The target was a helix-turn-helix domain-containing protein from Agathobaculum, and the sequence used may represent only one of its domains.

Target sequence: MKTIKKYREARGIKQVDLAAQFGVAQPTVVKWESEGGYPPSRVMPDLAAFLGCTIDDLYADEPEKEVS

Starting nanobody (VHH) sequence: QLQLVESGGGLVQAGGSMRLSCAASGTERIAAMGWHRQAPGKQRELVARILFKLKTYDDSVKGRFTISRDNTKNTVYLQMNSLKVEDTAVYYCAAEGYKITVKTYWGQGTQVTVSS

This is the structural model for those sequences.
Amino acid sequence: MKTIKKYREARGIKQVDLAAQFGVAQPTVVKWESEGGYPPSRVMPDLAAFLGCTIDDLYADEPEKEVS
Amino acid sequence: QLQLVESGGGLVQAGGSMRLSCAASGTERIAAMGWHRQAPGKQRELVARILFKLKTYDDSVKGRFTISRDNTKNTVYLQMNSLKVEDTAVYYCAAEGYKITVKTYWGQGTQVTVSS
Repeated sequence: MKTIKKYREARGIKQVDLAAQFGVAQPTVVKWESEGGYPPSRVMPDLAAFLGCTIDDLYADEPEKEVS
Repeated sequence: QLQLVESGGGLVQAGGSMRLSCAASGTERIAAMGWHRQAPGKQRELVARILFKLKTYDDSVKGRFTISRDNTKNTVYLQMNSLKVEDTAVYYCAAEGYKITVKTYWGQGTQVTVSS
């Protein structure tokens, strides 16, 4: 979800600090922010709140996924 | 709308301590609160910010300044220890709305003067 990076940077949050907030390793955040990456559904409400947006905002303008 | 009222500034000797307070009032939901400072002839710069459990400090104040927040009073504090002449500035309280699309609110500023 590239929107995670968008809102994280707009909120002034480093990846390492986002990882610490959610009890995950920094590479996990890198994966969440990648195209086709998604955090577990259970963290989405708290993630949106921490980033200063809504869950709908995180899903908005997602890149089209490749179909293989 | 939010209104921010700073207090606690003044004159202090180098090596001394000072505590700033900022109370927020209004109907806007607040996500982050913090402190910025502006020295004469310089740009306003972030000093410290608190967002949920995340505390962020400028490198020049780490280990000397501590930010804290009382959510029951919508009040943010800045404990400033081991003050240096370089810390002399007008200190501004800042509050960020729940959504990042809401503008940042600012206090009027409080002067902190550190004499040697």

The site on the target comprised the helical residues K6, Y7, A10, R11, D17, Q21, D46, A49 and F50, and the loop residues I13, G52, C53 and T54. Numbering is sequential along each chain and follows no antibody scheme.

All structures were predicted and all binding outcomes inferred from them, with nothing measured. Each design was made from, and compared with, the best design so far, termed the parent. The starting nanobody could not be placed reliably on the target.

## Design 1: I100W

Under I100W in CDR3, predicted affinity moved downward. Neither the parent nor the variant had a reliable binding mode, so contacts could not explain the cost of the larger aromatic side chain.

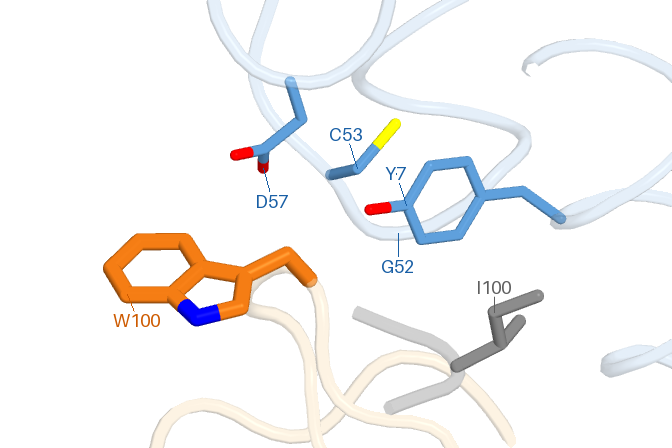
I100W near target Y7, G52, C53 and D57, with the parent overlaid on the variant's pose (old side chain gray, new orange, target residues blue). Only one of the repeated predictions is pictured each time, with dashes for its possible hydrogen bonds; the text follows the consensus of the predictions, so the two can differ.

## Design 2: L54F

With L54F in CDR2, recognition of the target was predicted to deteriorate. Placement was uncertain with either leucine or phenylalanine, leaving the cause unresolved.

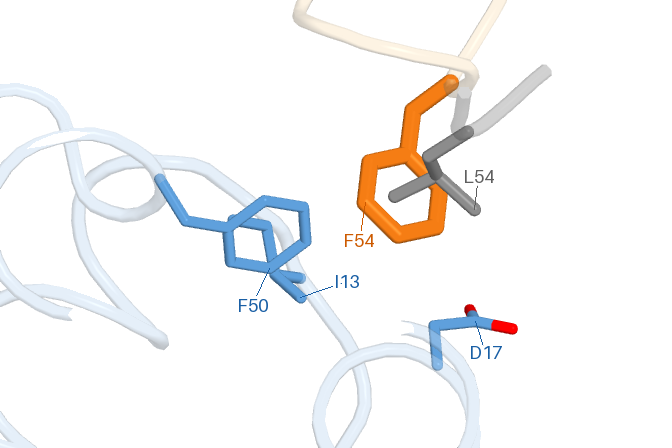
L54F beside target I13, D17 and F50.

## Design 3: A31S

The A31S variant was predicted to bind less tightly than the parent. The mutation added a hydroxyl to a small CDR1 side chain, but there was again no dependable interface to interpret. The starting nanobody remained the parent.

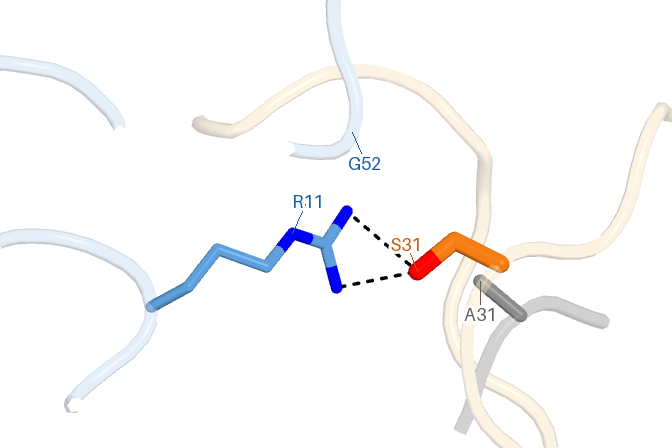
A31S with target R11 and G52.

## Design 4: Y98L and K99G

Modelled with the target, the CDR3 variant carrying Y98L and K99G appeared to be a stronger binder. A well-defined pose emerged, in which L98 rested against target G52 and the G99 backbone hydrogen-bonded to target R11 and the backbone of G52.

Glycine may have let the loop approach closely while removing a positive charge near target R11, although this comparison could not separate the two mutations. Both were carried forward.

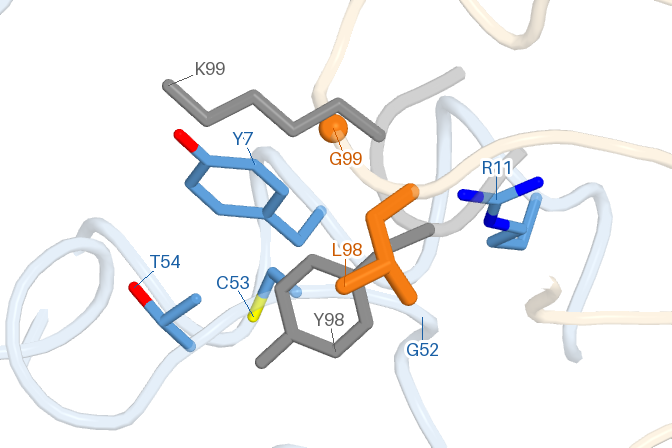
Y98L and K99G among target Y7, R11, G52, C53 and T54, with the parent overlaid on the variant's pose.

## Design 5: F52W and G99Q

Predicted affinity for F52W with G99Q showed a steep decline from the parent. Binder F52 in CDR2 had packed against target Q21, D46, A49 and F50, and G99 had supplied backbone hydrogen bonds. The variant could not be docked reliably, and either enlarged side chain might have crowded the interface.

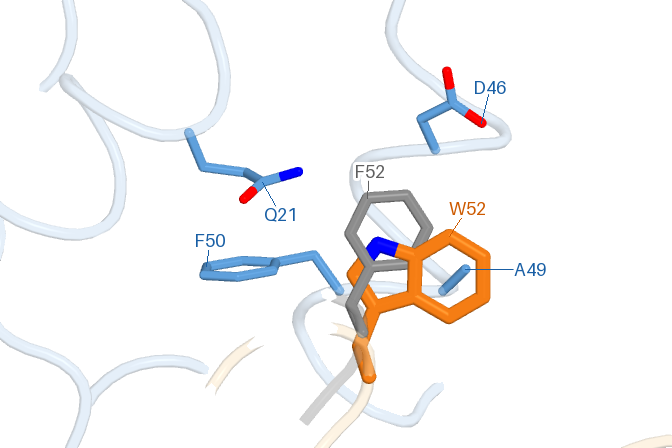
F52W with target Q21, D46, A49 and F50.

## Design 6: E96Y

Under E96Y in CDR3, computed affinity fell sharply. E96 had formed a salt bridge with target R11, and the variant lacked a defined pose. Neutral, bulky tyrosine could not reproduce that charge pairing, which probably contributed to the loss.

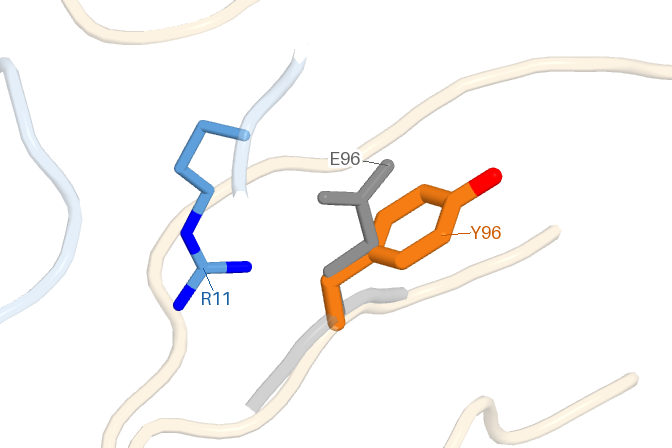
E96Y near target R11, with the variant overlaid on the parent's pose.

## Design 7: I100V

Once I100V was made, modelled recognition of the target worsened. Valine kept isoleucine's contacts with target K6, Y7 and A10, but nearby binder V102 lost contact with A10. Being one carbon smaller, valine may have covered this helical surface less well.

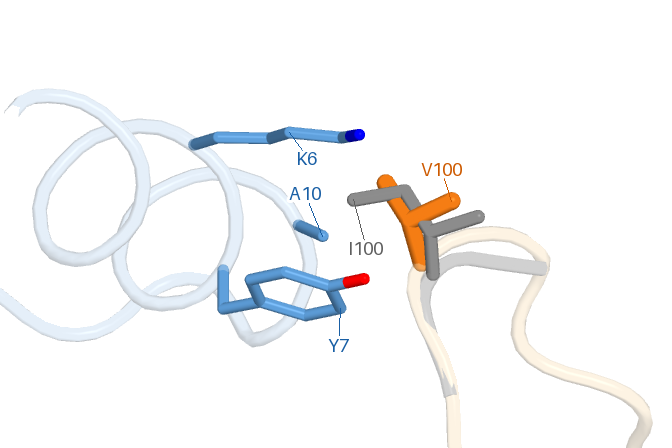
I100V against target K6, Y7 and A10.

## Design 8: R29H and I100M

The variant with R29H and I100M formed a weaker predicted complex than the parent. In CDR1, R29 had only grazed target T54, and histidine made no persistent contact. M100 still met target K6 and Y7 but no longer A10. Branched isoleucine may have fitted the helix better, but neither mutation was tested alone.

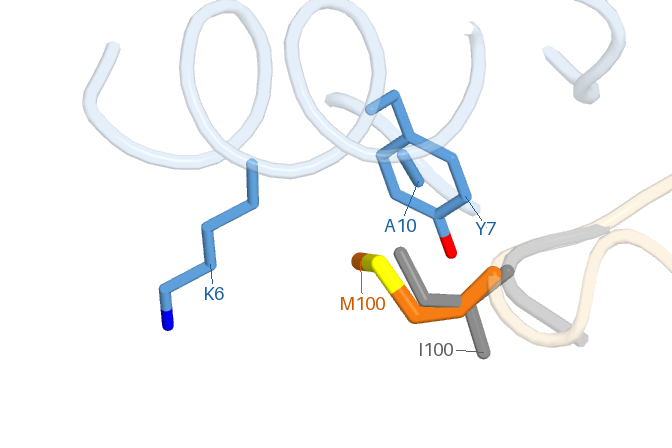
I100M with target K6, Y7 and A10.

## Design 9: L51W

In the modelled complex, L51W in CDR2 gave a far weaker binder. Leucine had made a hydrophobic contact with target I13, whereas the variant had no trustworthy placement. The indole ring was plausibly too large for the space.

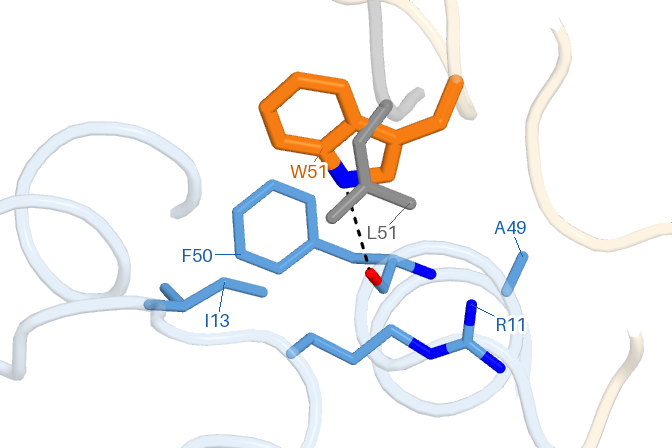
L51W near target R11, I13, A49 and F50.

## Design 10: K53T and G99Q

For K53T with G99Q, the affinity prediction was a large decline from the parent. K53 in CDR2 had brushed target Q21, while G99 had hydrogen-bonded to target R11 and G52. The pose became uncertain, as in design 5. That pattern implicated the shared G99Q without isolating it.

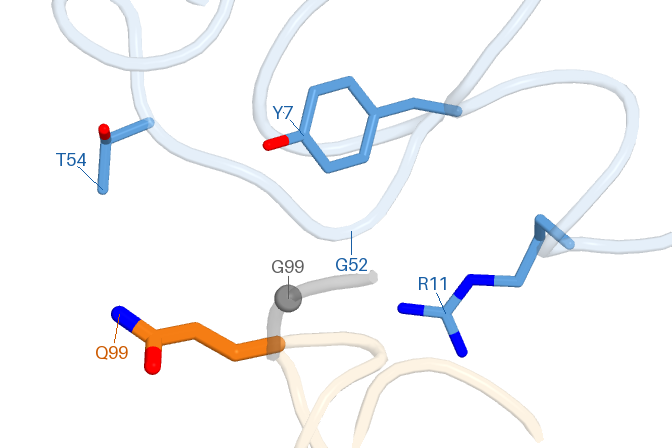
G99Q among target Y7, R11, G52 and T54.

## Design 11: L51M

Under L51M, expected affinity decreased. Methionine retained leucine's contact with target I13 and also reached the target's R11 and L51, so lost packing did not explain the result. Ordering a more flexible side chain may have cost more than the added contacts returned.

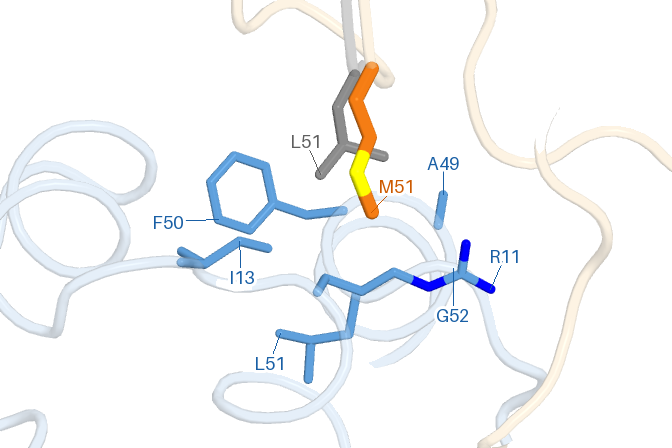
Binder mutation L51M with target R11, I13, F50 and L51.

## Design 12: L51F and G97L

With L51F and G97L, predicted recognition deteriorated severely. In the parent, binder L51 had contacted target I13, and the G97 backbone in CDR3 had hydrogen-bonded to target R11. The variant had no clear binding mode, possibly because of added bulk at either position.

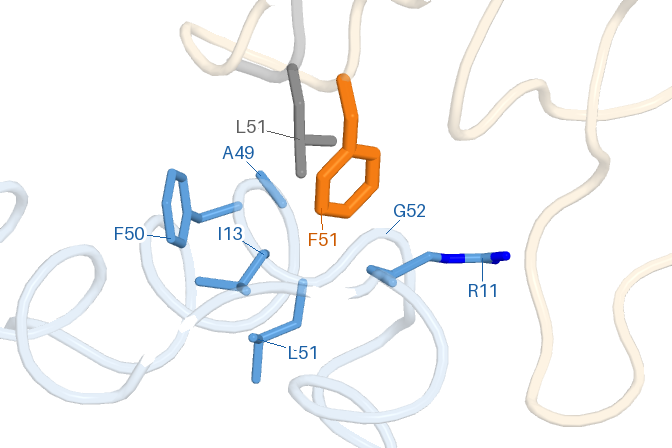
L51F beside target R11, I13, A49 and F50.

## Design 13: L51Q and G97R

The variant combining L51Q and G97R was predicted to bind far less tightly than the parent. Its orientation was unresolved, so the contacts with target I13 and R11 could no longer be assigned. A polar amide beside I13 or a positive charge beside R11 could each have been unfavorable.

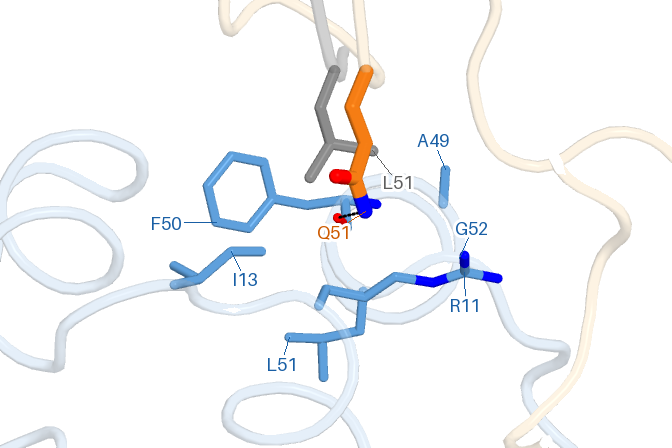
L51Q near target R11, I13, A49 and F50.

## Design 14: F52M

Modelled in complex, the F52M variant appeared to be a much stronger binder. Methionine kept phenylalanine's packing against target A49 and F50 but dropped Q21 and D46. Binder K53 now packed against target Q21 and hydrogen-bonded to it through the backbone. Binder A31 shifted from target G52 to R11, and V102 lost target A10.

The slimmer, flexible side chain may have let CDR2 settle closer to Q21 while preserving hydrophobic contact. This design became the parent.

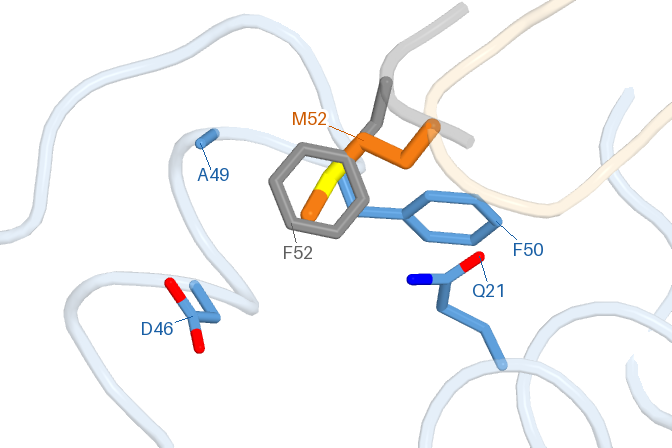
F52M among target Q21, D46, A49 and F50.

## Design 15: G99W

Computed affinity for G99W showed a large drop from the parent. Glycine had made backbone hydrogen bonds to target R11 and G52, whereas tryptophan left the nanobody without a reliable pose. Together with the lysine and glutamine variants, this single mutation suggested that position 99 needed glycine's small size or backbone freedom.

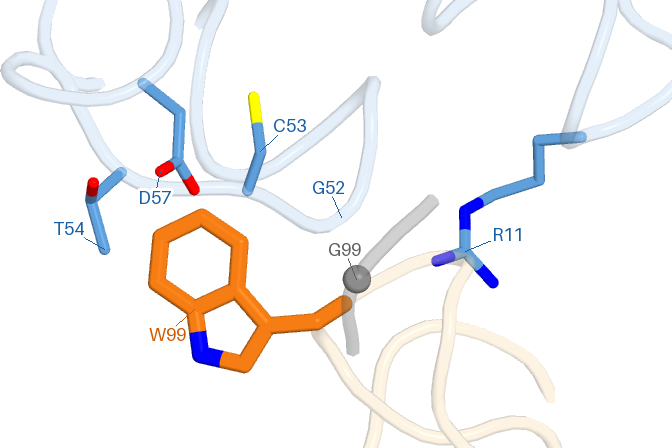
G99W near target R11, G52, C53, T54 and D57, with the variant overlaid on the parent's pose.

## Design 16: L98Y

Under L98Y, predicted affinity moved upward. Leucine had contacted only target G52, while tyrosine also reached C53, its flat ring presumably covering more of that loop. The mutation restored the starting residue and was carried forward. It also pointed to K99G as the source of the gain in design 4, although the background now included M52.

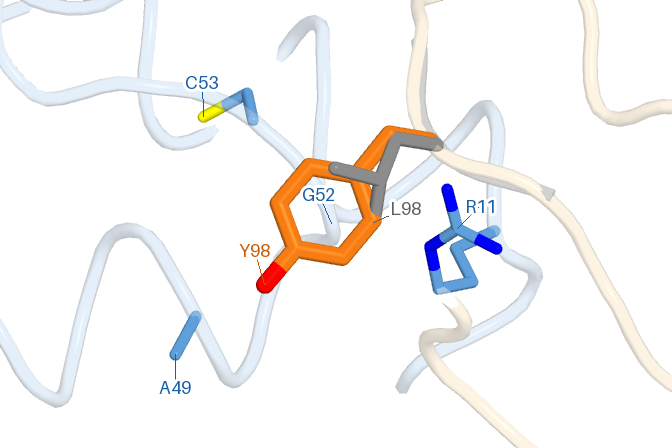
L98Y with target R11, A49, G52 and C53.

## Design 17: K53Y

When K53Y was introduced, predicted recognition deteriorated greatly. Tyrosine still lay against target Q21, but the backbone hydrogen bond to that residue disappeared. The rigid ring may have displaced the CDR2 main chain. K53 was retained.

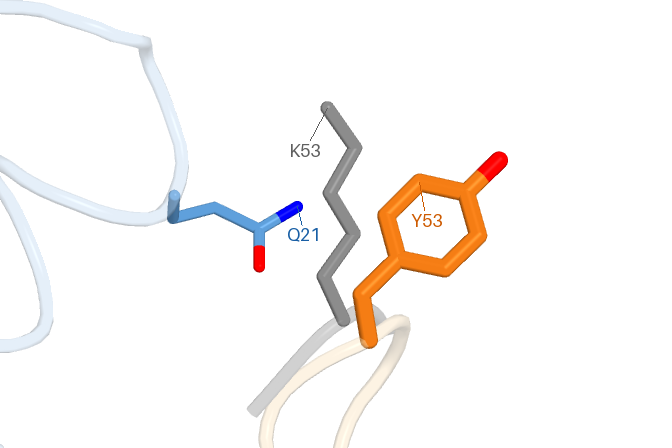
K53Y beside target Q21.

## Overall best design

Design 16 ranked highest, with a confidently modelled interface and far stronger predicted binding than the starting nanobody. It differed from the start only by F52M and K99G.

Final sequence: QLQLVESGGGLVQAGGSMRLSCAASGTERIAAMGWHRQAPGKQRELVARILMKLKTYDDSVKGRFTISRDNTKNTVYLQMNSLKVEDTAVYYCAAEGYGITVKTYWGQGTQVTVSS

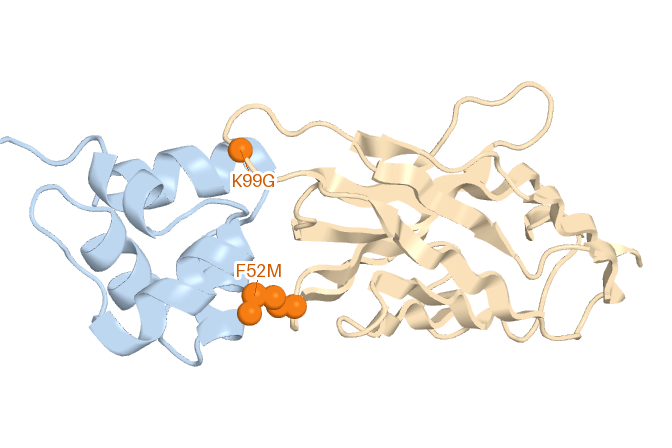
The final complex, with the target pale blue, the binder pale orange and the changed positions, F52M and K99G, as orange spheres.

## What the target required of a binder

The predictions favored an interface organized around target R11. Binder E96 supplied the opposite charge, the G97 backbone added a hydrogen bond, and A31 and V102 packed alongside. Binder R49 hydrogen-bonded to the backbone of the same arginine.

Elsewhere in CDR3, they favored tyrosine at 98 over target G52 and C53, glycine at 99 for main-chain pairing with target G52, and isoleucine at 100 against target K6, Y7 and A10.

In CDR2, the best modelled binding came with non-aromatic hydrophobic side chains surrounding target F50. Binder L51 also contacted target I13, M52 reached target D46 in the final model, and L54 met target D17. Lysine was preferred to tyrosine at 53, where the backbone bonded to target Q21.

The predictions argued against enlarging G99, exchanging the E96 carboxylate for a neutral ring, replacing I100 or placing aromatic residues at binder positions 51 to 54. Substitutions at G97 also fared poorly, though only tested alongside other mutations. Extra contacts alone did not ensure stronger predicted binding, which appeared to depend more on side chains that left room for backbone hydrogen bonds.